# Designing a minibinder for a bacterial glutaminase

The target is a glutaminase from Microbacteriaceae, or possibly one domain of it.

Target sequence: MVDEVEADLAELLQRTIAALEASGAHDEALGEYRRKKGLLGLGGSVVLVPVGRAWRVGRLLLTRDGRIFDVGTTTRAVDPRHPNYQSVSGEDRRDDRRAAFEGDFAEGEVVNHDFTPIAVDAQALSAGSGPLSVQDGRLVIEWAKGQKAVPLAGYLVERVALLRKRDGWDEPDMAG

The starting binder is a helical protein of 80 residues: SLLEALKALKKKLEAALEALKKGDMQIFQKVVRYDFAFKRIIRRMKEEGENSEEIKKEIKEILEIYKEINKELDKLEAQQ

Here is the predicted structure of the unmutated complex.
């Protein structure tokens, strides 16, 4: 009973991974801020370091080895002085772009940071694990704050389909 | 000087974090914002001199972040 939920989730994630790989869906970088001590033990510095790759499947970040995270913030590793780059509100977003640009990320790539792990054991899932929970013996996801949770299996199928079309959605196919 | 005061606050914050067994992720995220605010102040001092109005705004912001971090540290210590 308890083991079935864990096994169901693992199988669902593996099927999703297989679909994403078969479709050639683009993944995104995962980055973590880390504190790096200064040379004389004074004045540490914070850097954004690559720690892996994941597909952003709606509200979930999914790795090839089956780990999942609740999405956090995204930035791009682009020169902050780039002409078509907009700084609309806060210094925080400019700082994140600078950290990604100065880090070991490919120029222009999307970097996810401040994401949180989702525990996948049966006890965590039953109690509610990030956006995931169990309702009537089925895995469900709260796909957006304040929205009714939906079955996870259908949500993943829908989001994989959207990722298959991301080149068309993200790229100017319609405009060129 | 202002720069020495900001360095002393940063050092004090770092020492407090090292004294705790395991930092809270929320606390660390605020430390990241403190570090970036500190770097912005240094950059502006080099470009505009110490007395610009932009630096005064940045100082208010970094002190607010410092207060928020101390509040979270106090919460974490009380939960021990």
């Amino acid at each position: 009973m308890v083991d079935e939920v864990e096994a169901d989730l693992a199988e669902l994630l593996q099927r999703t991974i297989a679909a994403l790989e078969a479709s050639g869906a683009h993944d995104e970088a995962l980055g973590e801020y880390r504190r790096k001590k200064g040379l004389l033990g004074l004045g540490g510095s914070v850097v954004l370091v690559p720690v892996g790759r994941a597909w952003r499947v709606g509200r979930l970040l999914l790795t090839r080895d089956g780990r999942i995270f609740d999405v956090g913030t995204t930035t791009r590793a682009v020169d902050p002085r780039h002409p078509n780059y907009q700084s609309v509100s806060g210094e925080d977003r400019r700082d994140d772009r600078r950290a990604a640009f100065e880090g070991d990320f490919a120029e222009g790539e999307v970097v996810n940071h401040d994401f949180t792990p989702i525990a996948v054991d049966a006890q965590a899932l039953s109690a509610g694990s990030g956006p995931l929970s169990v309702q009537d013996g089925r895995l469900v996801i709260e796909w957006a704050k304040g929205q009714k949770a939906v079955p996870l299996a259908g949500y993943l199928v829908e989001r994989v389909a959207l990722l298959r079309k991301r080149d068309g959605w993200d790229e100017p196919d319609m405009a060129g | 000087s202002l720069l020495e005061a900001l360095k002393a606050l940063k050092k004090k914050l770092e020492a407090a974090l090292e004294a705790l067994k395991k930092g809270d992720m929320q606390i660390f995220q605020k430390v990241v914002r403190y570090d970036f605010a500190f770097k912005r102040i240094i950059r502006r001092m080099k470009e505009e001199g110490e007395n610009s109005e932009e630096i005064k705004k940045e100082i208010k912001e970094i002190l607010e972040i410092y207060k928020e971090i101390n509040k979270e540290l106090d919460k974490l210590e009380a939960q021990q």

The site on the target combines a strand surface (Tyr33, Arg34, Arg35, Val46), a loop rich in glycine and leucine (Gly38 through Ser45), and an acidic patch (Glu91, Asp92, Asp95, Asp96, Asp114). All structures and outcomes here come from computation, not measurement.

Each candidate makes one or two substitutions in the baseline, the best binder so far, and is compared with it.

## The second helix and the surfaces it faces

Candidate 1. Does the binder gain or lose affinity with Asp35 to Asn?

Prediction: It gains a great deal. Asp35 rests against target Val46 and hydrogen-bonds to its backbone, whereas Asn only grazes this region. The binder shifts, giving up first-helix links to target Gly44 and Arg35. In exchange, its Arg33 pairs with target Asp114, its Phe36 meets target Val46, and its Tyr66 meets target Leu40. Removing a charge beside a largely nonpolar loop may permit this new seating. Asn35 joins the baseline.

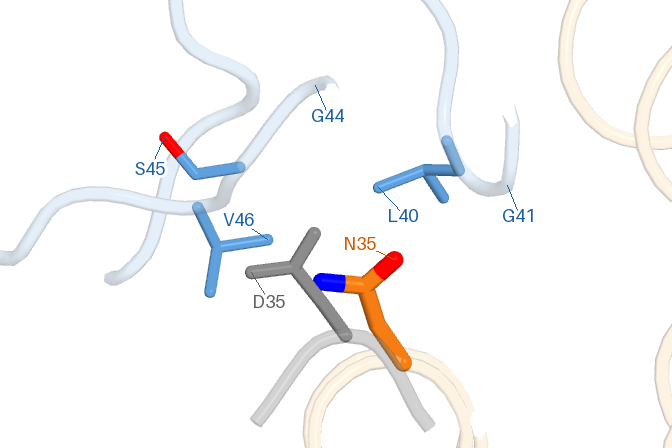
Asp35 to Asn, with the old side chain gray, the new one orange, and target Leu40, Gly41, Ser45 and Val46 blue. Each close-up shows one of several predicted models, with close polar atoms joined by dashes; the text goes by what most predictions agree on, which may be fewer bonds.

Candidate 2. Do Lys12 to Ala and Arg33 to Lys make a poorer binder?

Prediction: Yes, a poorer one. Binder position 12 has no stable contact in either form. Lys33 keeps arginine's salt bridges to target Asp96 and Asp114 and adds packing against target Tyr33, while binder Gln29 moves from target Asp114 to Tyr33. These contacts offer no clear reason for the loss.

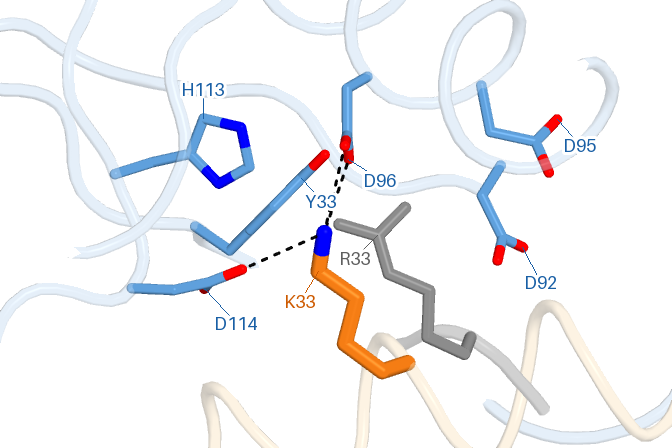
Arg33 to Lys, with target Tyr33, Asp96 and Asp114.

Candidate 3. Should Lys39 to Thr with Arg40 to Asn be considered a downgrade?

Prediction: Yes, a severe one. In the baseline, Lys39 hydrogen-bonds to the backbone of target Gly44 and lies against Ser45, while binder Arg40 forms salt bridges with target Glu91 and Asp95. Shorter, neutral residues may fail to reach these partners, but the candidate cannot be placed reliably, so its contacts are unknown.

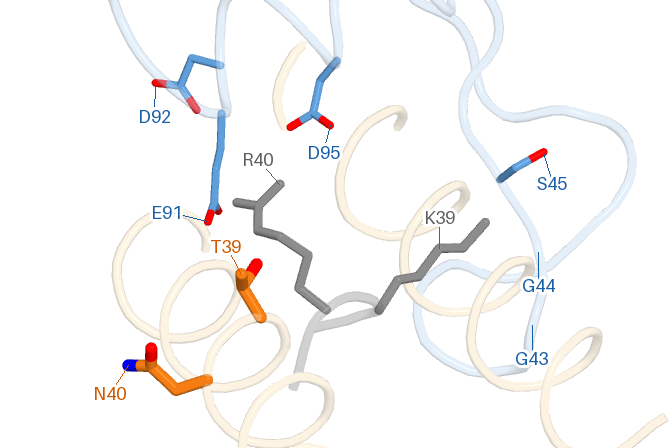
Lys39 to Thr and Arg40 to Asn, overlaid on the baseline pose, with target Gly44, Ser45, Glu91 and Asp95.

Candidate 4. Would we regret ordering Gln29 to Asn with Asn35 to Tyr?

Prediction: Probably, as modelled binding weakens. Binder position 29 still touches target Asp114. Tyr35 lies against target Leu40, Gly41 and Ser45 and hydrogen-bonds to the loop backbone. This fuller contact does not explain the decline, and either substitution could be responsible.

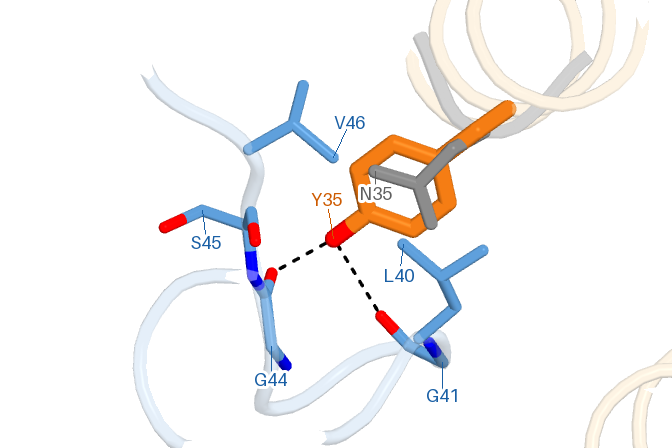
Asn35 to Tyr, with target Leu40, Gly41, Gly44 and Ser45.

## The strand surface

Candidate 5. Is affinity gained or lost with Phe28 to Leu and Glu77 to Ser?

Prediction: It is lost. Binder Phe28 spreads across target Tyr33, Arg34 and Arg35, where leucine finds no lasting hold. Ser77 cannot reproduce glutamate's salt bridge to target Arg35, and binder Val32 loses touch with target Val46. Both the missing ring and the missing charge could contribute.

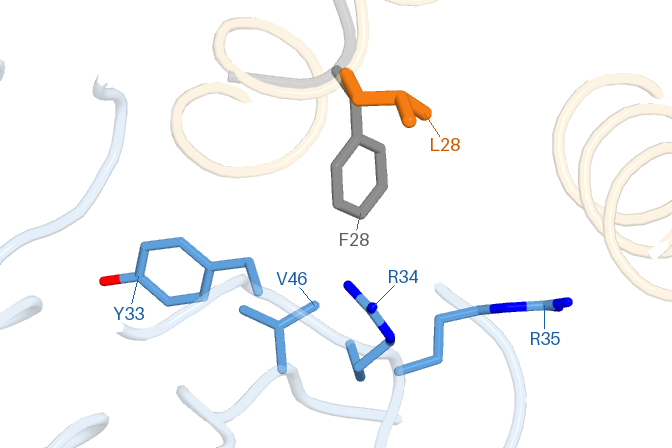
Phe28 to Leu, with target Tyr33, Arg34, Arg35 and Val46.

Candidate 6. Is the binder poorer with Phe28 to Gln and Glu77 to Asp?

Prediction: Yes, it is poorer. Asp77 preserves the salt bridge to target Arg35, but Gln28 makes no persistent contact. That points toward the loss of the flat ring, which suits packing against tyrosine and arginine, although the two substitutions are not separated here.

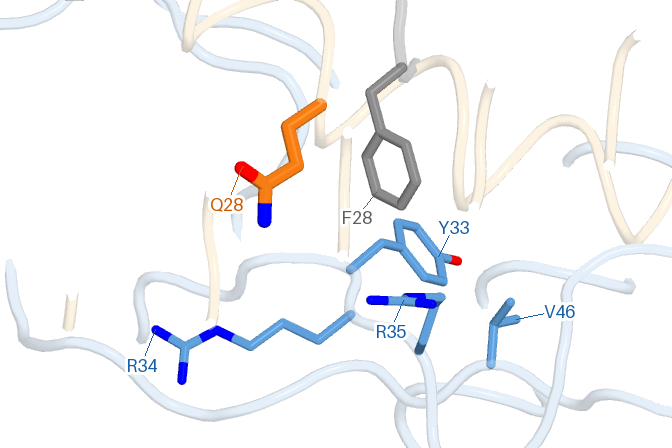
Phe28 to Gln, with target Tyr33, Arg34 and Arg35.

Candidate 7. Does Phe28 to Leu with Asn70 to Gln count as a downgrade?

Prediction: Yes, a large one. Baseline Asn70, on the third helix, touches target Leu39 and hydrogen-bonds to target Arg35 and the Leu40 backbone. A longer amide might disturb that arrangement and compound the loss of the binder's Phe28 ring. With no trustworthy pose for the candidate, this remains conjecture.

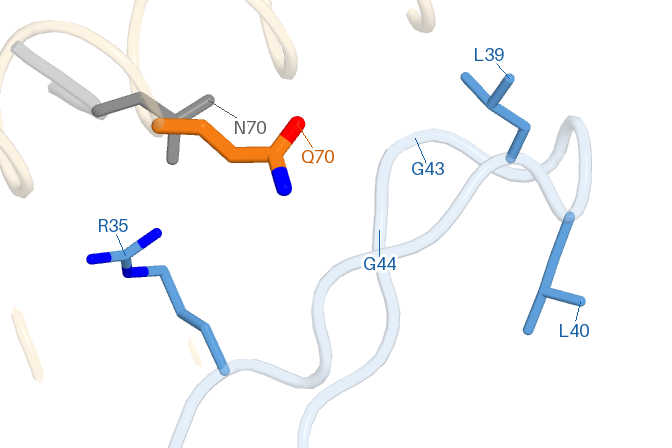
Asn70 to Gln, with target Arg35, Leu39 and Leu40.

Candidate 8. Would Phe28 to Tyr with Val32 to Asn be an order to regret?

Prediction: Very likely, since computed binding falls sharply. Although aromatic, Tyr28 only brushes target Arg35. Asn32 still sits against target Tyr33 and Val46, but puts a polar amide where valine supplies a nonpolar surface. Added polarity may be costly at either position.

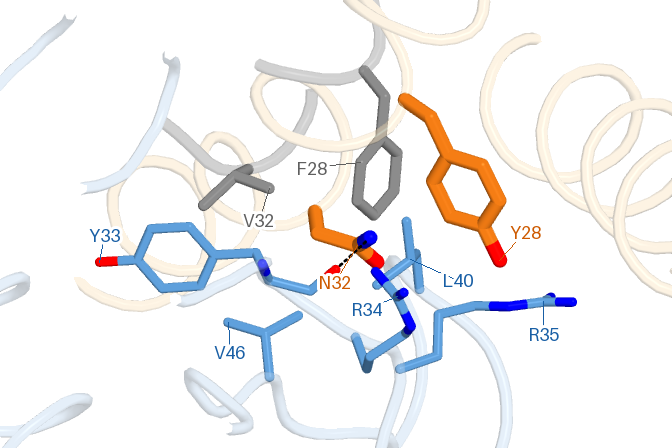
Phe28 to Tyr and Val32 to Asn, with target Tyr33, Arg35 and Val46.

## Across the acidic patch, loop and strands

Candidate 9. Does Arg33 to Lys alone raise or lower affinity?

Prediction: It lowers it. The salt bridges to target Asp96 and Asp114 survive, and binder Arg40 gains one to target Asp92, so charge pairing does not account for the drop. Arginine's broad guanidinium group may span the carboxylates with better geometry than lysine's amine.

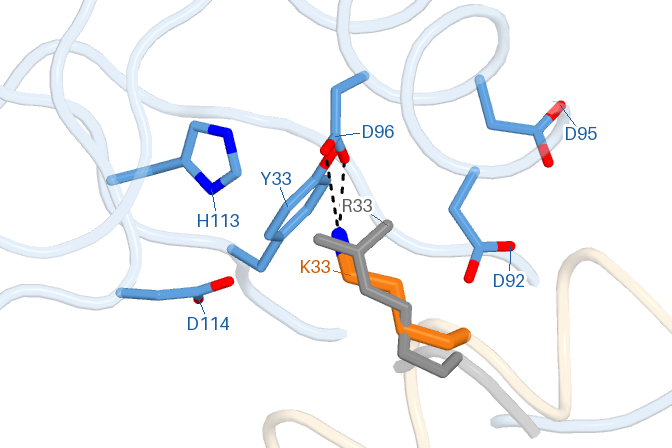
Arg33 to Lys, with target Asp92, Asp96 and Asp114.

Candidate 10. Do Ala19 to Glu and Leu63 to Asp give a poorer binder?

Prediction: No, a better one. Binder position 19 has no regular contact before or after, and Asp63 rests against target Leu42 as leucine does. Elsewhere, binder Lys39 gains hydrogen bonds to the backbone of target Gly41 and Leu42, and binder Ile59 reaches that same leucine. Asp63 may help the loop settle against the binder, though neither substitution is tested alone. Both enter the baseline.

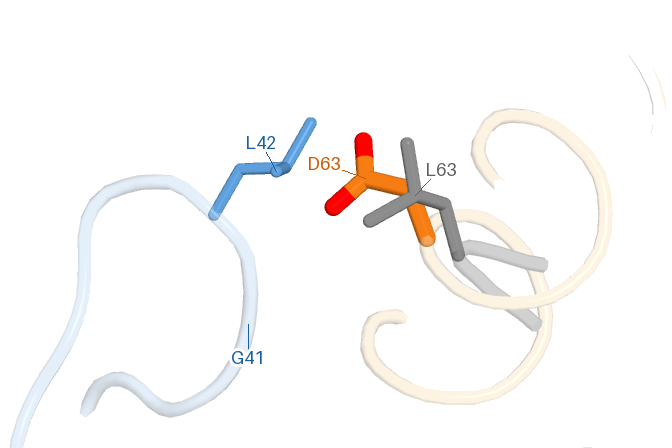
Leu63 to Asp, with target Gly41 and Leu42.

Candidate 11. Is Phe28 to Leu by itself a downgrade from this baseline?

Prediction: Yes, a downgrade. Its packing against target Tyr33, Arg34 and Arg35 disappears, as does the hydrogen bond from binder Lys39 to target Gly41. This isolates position 28: leucine is hydrophobic too, but apparently lacks the reach and flat face that suit this surface.

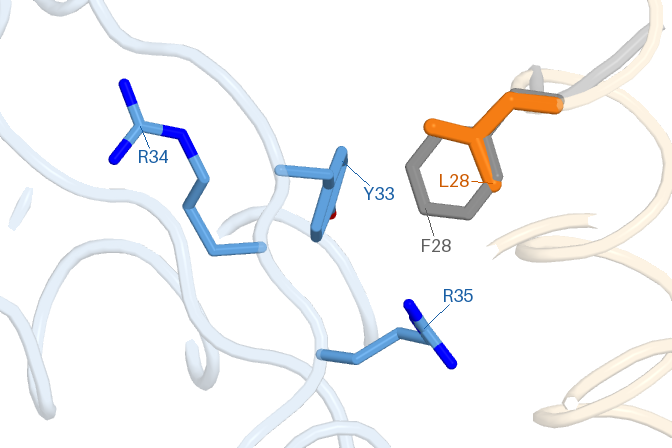
Phe28 to Leu, with target Tyr33, Arg34 and Arg35.

Candidate 12. Would we regret ordering Arg33 to Lys in this updated background?

Prediction: Probably, as expected binding again declines. Lysine pairs with target Asp96 and Asp114 but lacks arginine's packing against Asp92. Binder Phe28 also lets go of target Arg34, and binder Lys39 of target Gly41. The repeated result suggests that shape matters here as well as charge.

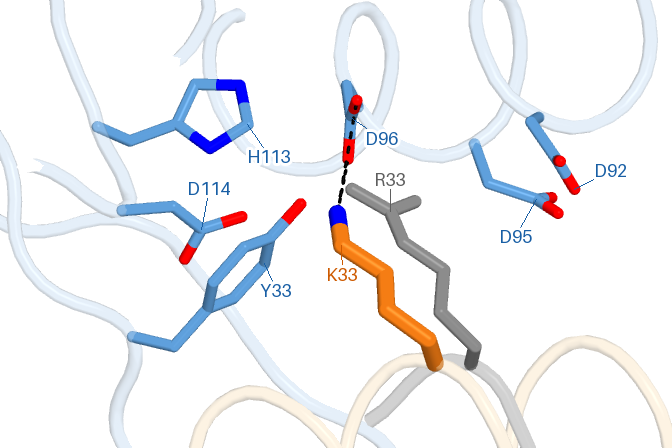
Arg33 to Lys, with target Tyr33, Asp92, Asp96 and Asp114.

## Between the strands and the acidic patch

Candidate 13. Does the binder gain or lose affinity with Phe36 to Gln and Asp63 to Lys?

Prediction: It loses heavily. Binder Phe36 fits against target Tyr33, Val46 and Asp95, whereas glutamine only skims Tyr33 and the nearby acids. Lys63 still touches target Leu42, but binder Phe38 no longer does, and binder Lys39 loses its bond to target Gly41. Looser packing at the centre and at the loop could both matter.

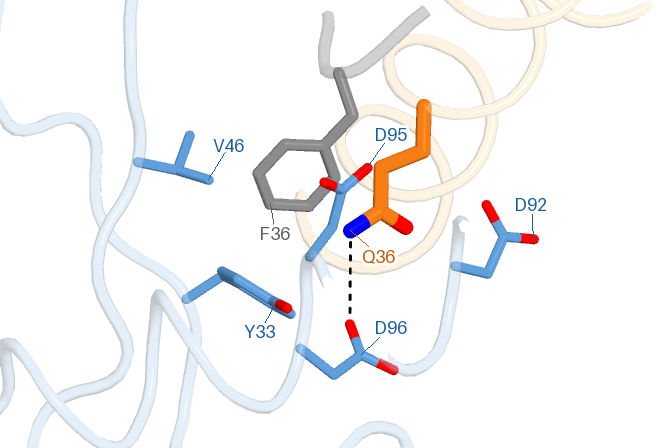
Phe36 to Gln, with target Tyr33, Val46 and Asp95.

Candidate 14. Does Phe36 to Ile make a poorer binder?

Prediction: Yes, a far poorer one. Isoleucine retains target Val46 and Asp95 but misses Tyr33, and binder Phe28, Arg33 and Lys39 also give up contacts. Hydrophobicity alone seems insufficient: the ring may fill this space in a way that seats the whole helix.

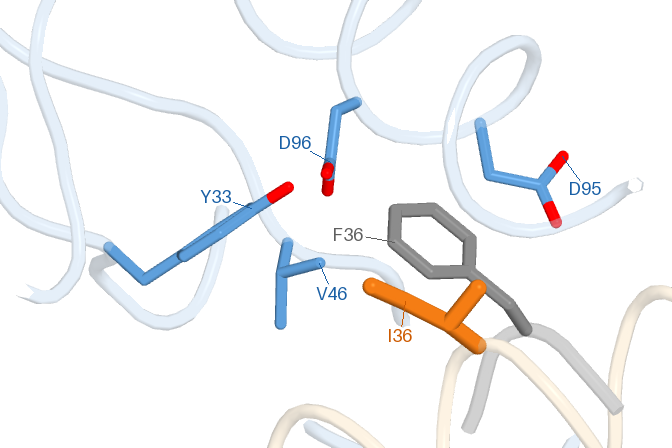
Phe36 to Ile, with target Tyr33, Val46 and Asp95.

## The flanks and centre of the interface

Candidate 15. Should Tyr66 to Phe with Asn70 to Thr be considered a downgrade?

Prediction: No, an upgrade. Phe66 keeps tyrosine's packing against target Leu40 and Gly41. Thr70 surrenders asparagine's hydrogen bonds and only grazes target Arg35, Gly38 and Leu40. The contacts leave the gain unexplained. Shedding a hydroxyl beside the nonpolar loop might help, but credit belongs to the pair, and both are carried forward.

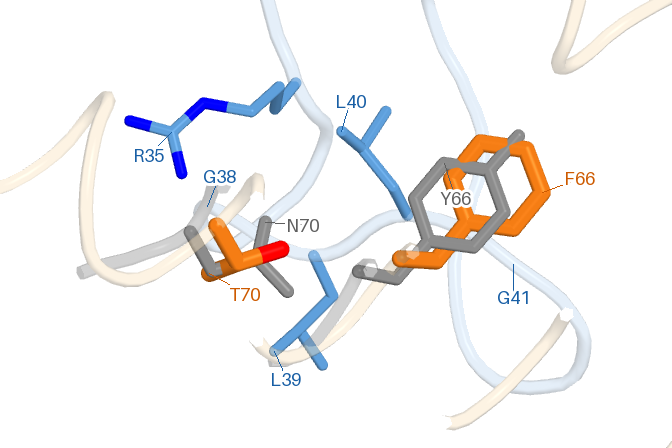
Tyr66 to Phe and Asn70 to Thr, with target Arg35, Gly38, Leu40 and Gly41.

Candidate 16. Is Arg40 to Tyr something we would regret ordering?

Prediction: Not really, as modelled binding is about the same. Tyrosine still leans on target Glu91 but loses the salt bridges to Glu91 and Asp95. Binder Arg43 now pairs with target Glu91, which may compensate. The baseline keeps Arg40.

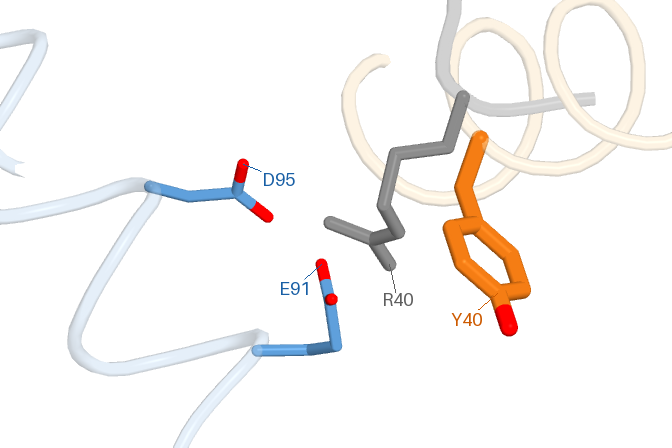
Arg40 to Tyr, with target Glu91 and Asp95.

Candidate 17. Is affinity gained or lost with Phe36 to Arg?

Prediction: A great deal is lost. Arginine hydrogen-bonds to target Tyr33 and forms a salt bridge with Asp96, replacing the ring's packing against target Tyr33, Val46 and Asp95. Binder Phe28 gains contacts while its neighbours Gln29, Arg33 and Asn35 lose some. Even beside an acidic patch, charge pairing seems unable to repay the lost aromatic packing.

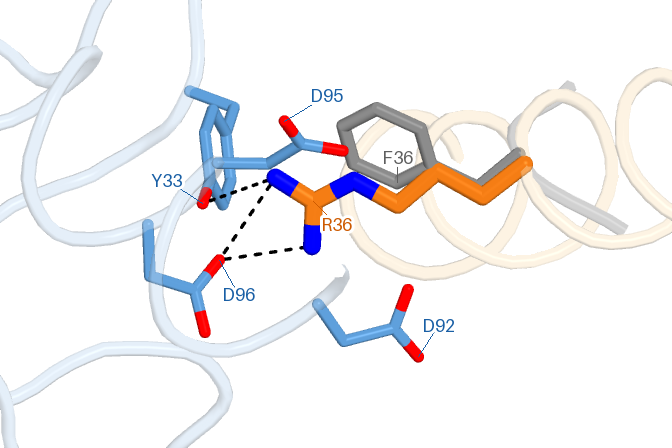
Phe36 to Arg, with the baseline overlaid on the new pose, beside target Tyr33, Asp95 and Asp96.

## The whole interface

The best design is candidate 15, predicted to bind far better than the start and modelled with a confident interface. It carries Ala19 to Glu, Asp35 to Asn, Leu63 to Asp, Tyr66 to Phe and Asn70 to Thr.

Final sequence: SLLEALKALKKKLEAALEELKKGDMQIFQKVVRYNFAFKRIIRRMKEEGENSEEIKKEIKEIDEIFKEITKELDKLEAQQ

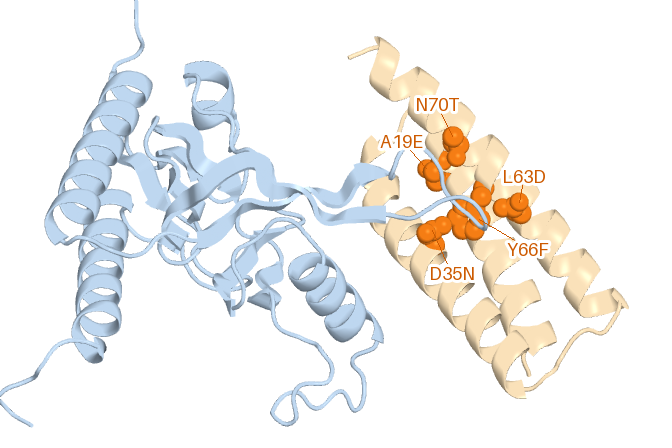
The final complex, with the target pale blue, the binder pale orange, and side chains that differ from the start as orange spheres.

The predictions favor a nonpolar centre on the binder's second helix, with Phe28, Val32 and Phe36 gathered around target Tyr33. Single substitutions support both phenylalanines, especially Phe36, while the case for Val32 rests on a paired change. Facing the target's acids, they favor arginine over lysine at binder position 33, whereas position 40 accepts arginine or tyrosine.

Along the target loop, they favor small, neutral Asn over Asp at binder position 35. In the best model, binder Lys39 hydrogen-bonds to the loop backbone, binder Phe38, Ile42, Ile59 and Asp63 surround target Leu42, and binder Asp74 and Glu77 pair with target Arg35. None of these latter positions is tested alone. Likewise, the binder's Phe66 is favored together with Thr70, and its Asp63 together with Glu19.

The predictions argue against replacing the binder's Phe28 or Phe36 with aliphatic or polar residues, shortening its Lys39 and Arg40 to neutral residues together, and trading central aromatic packing for an extra salt bridge.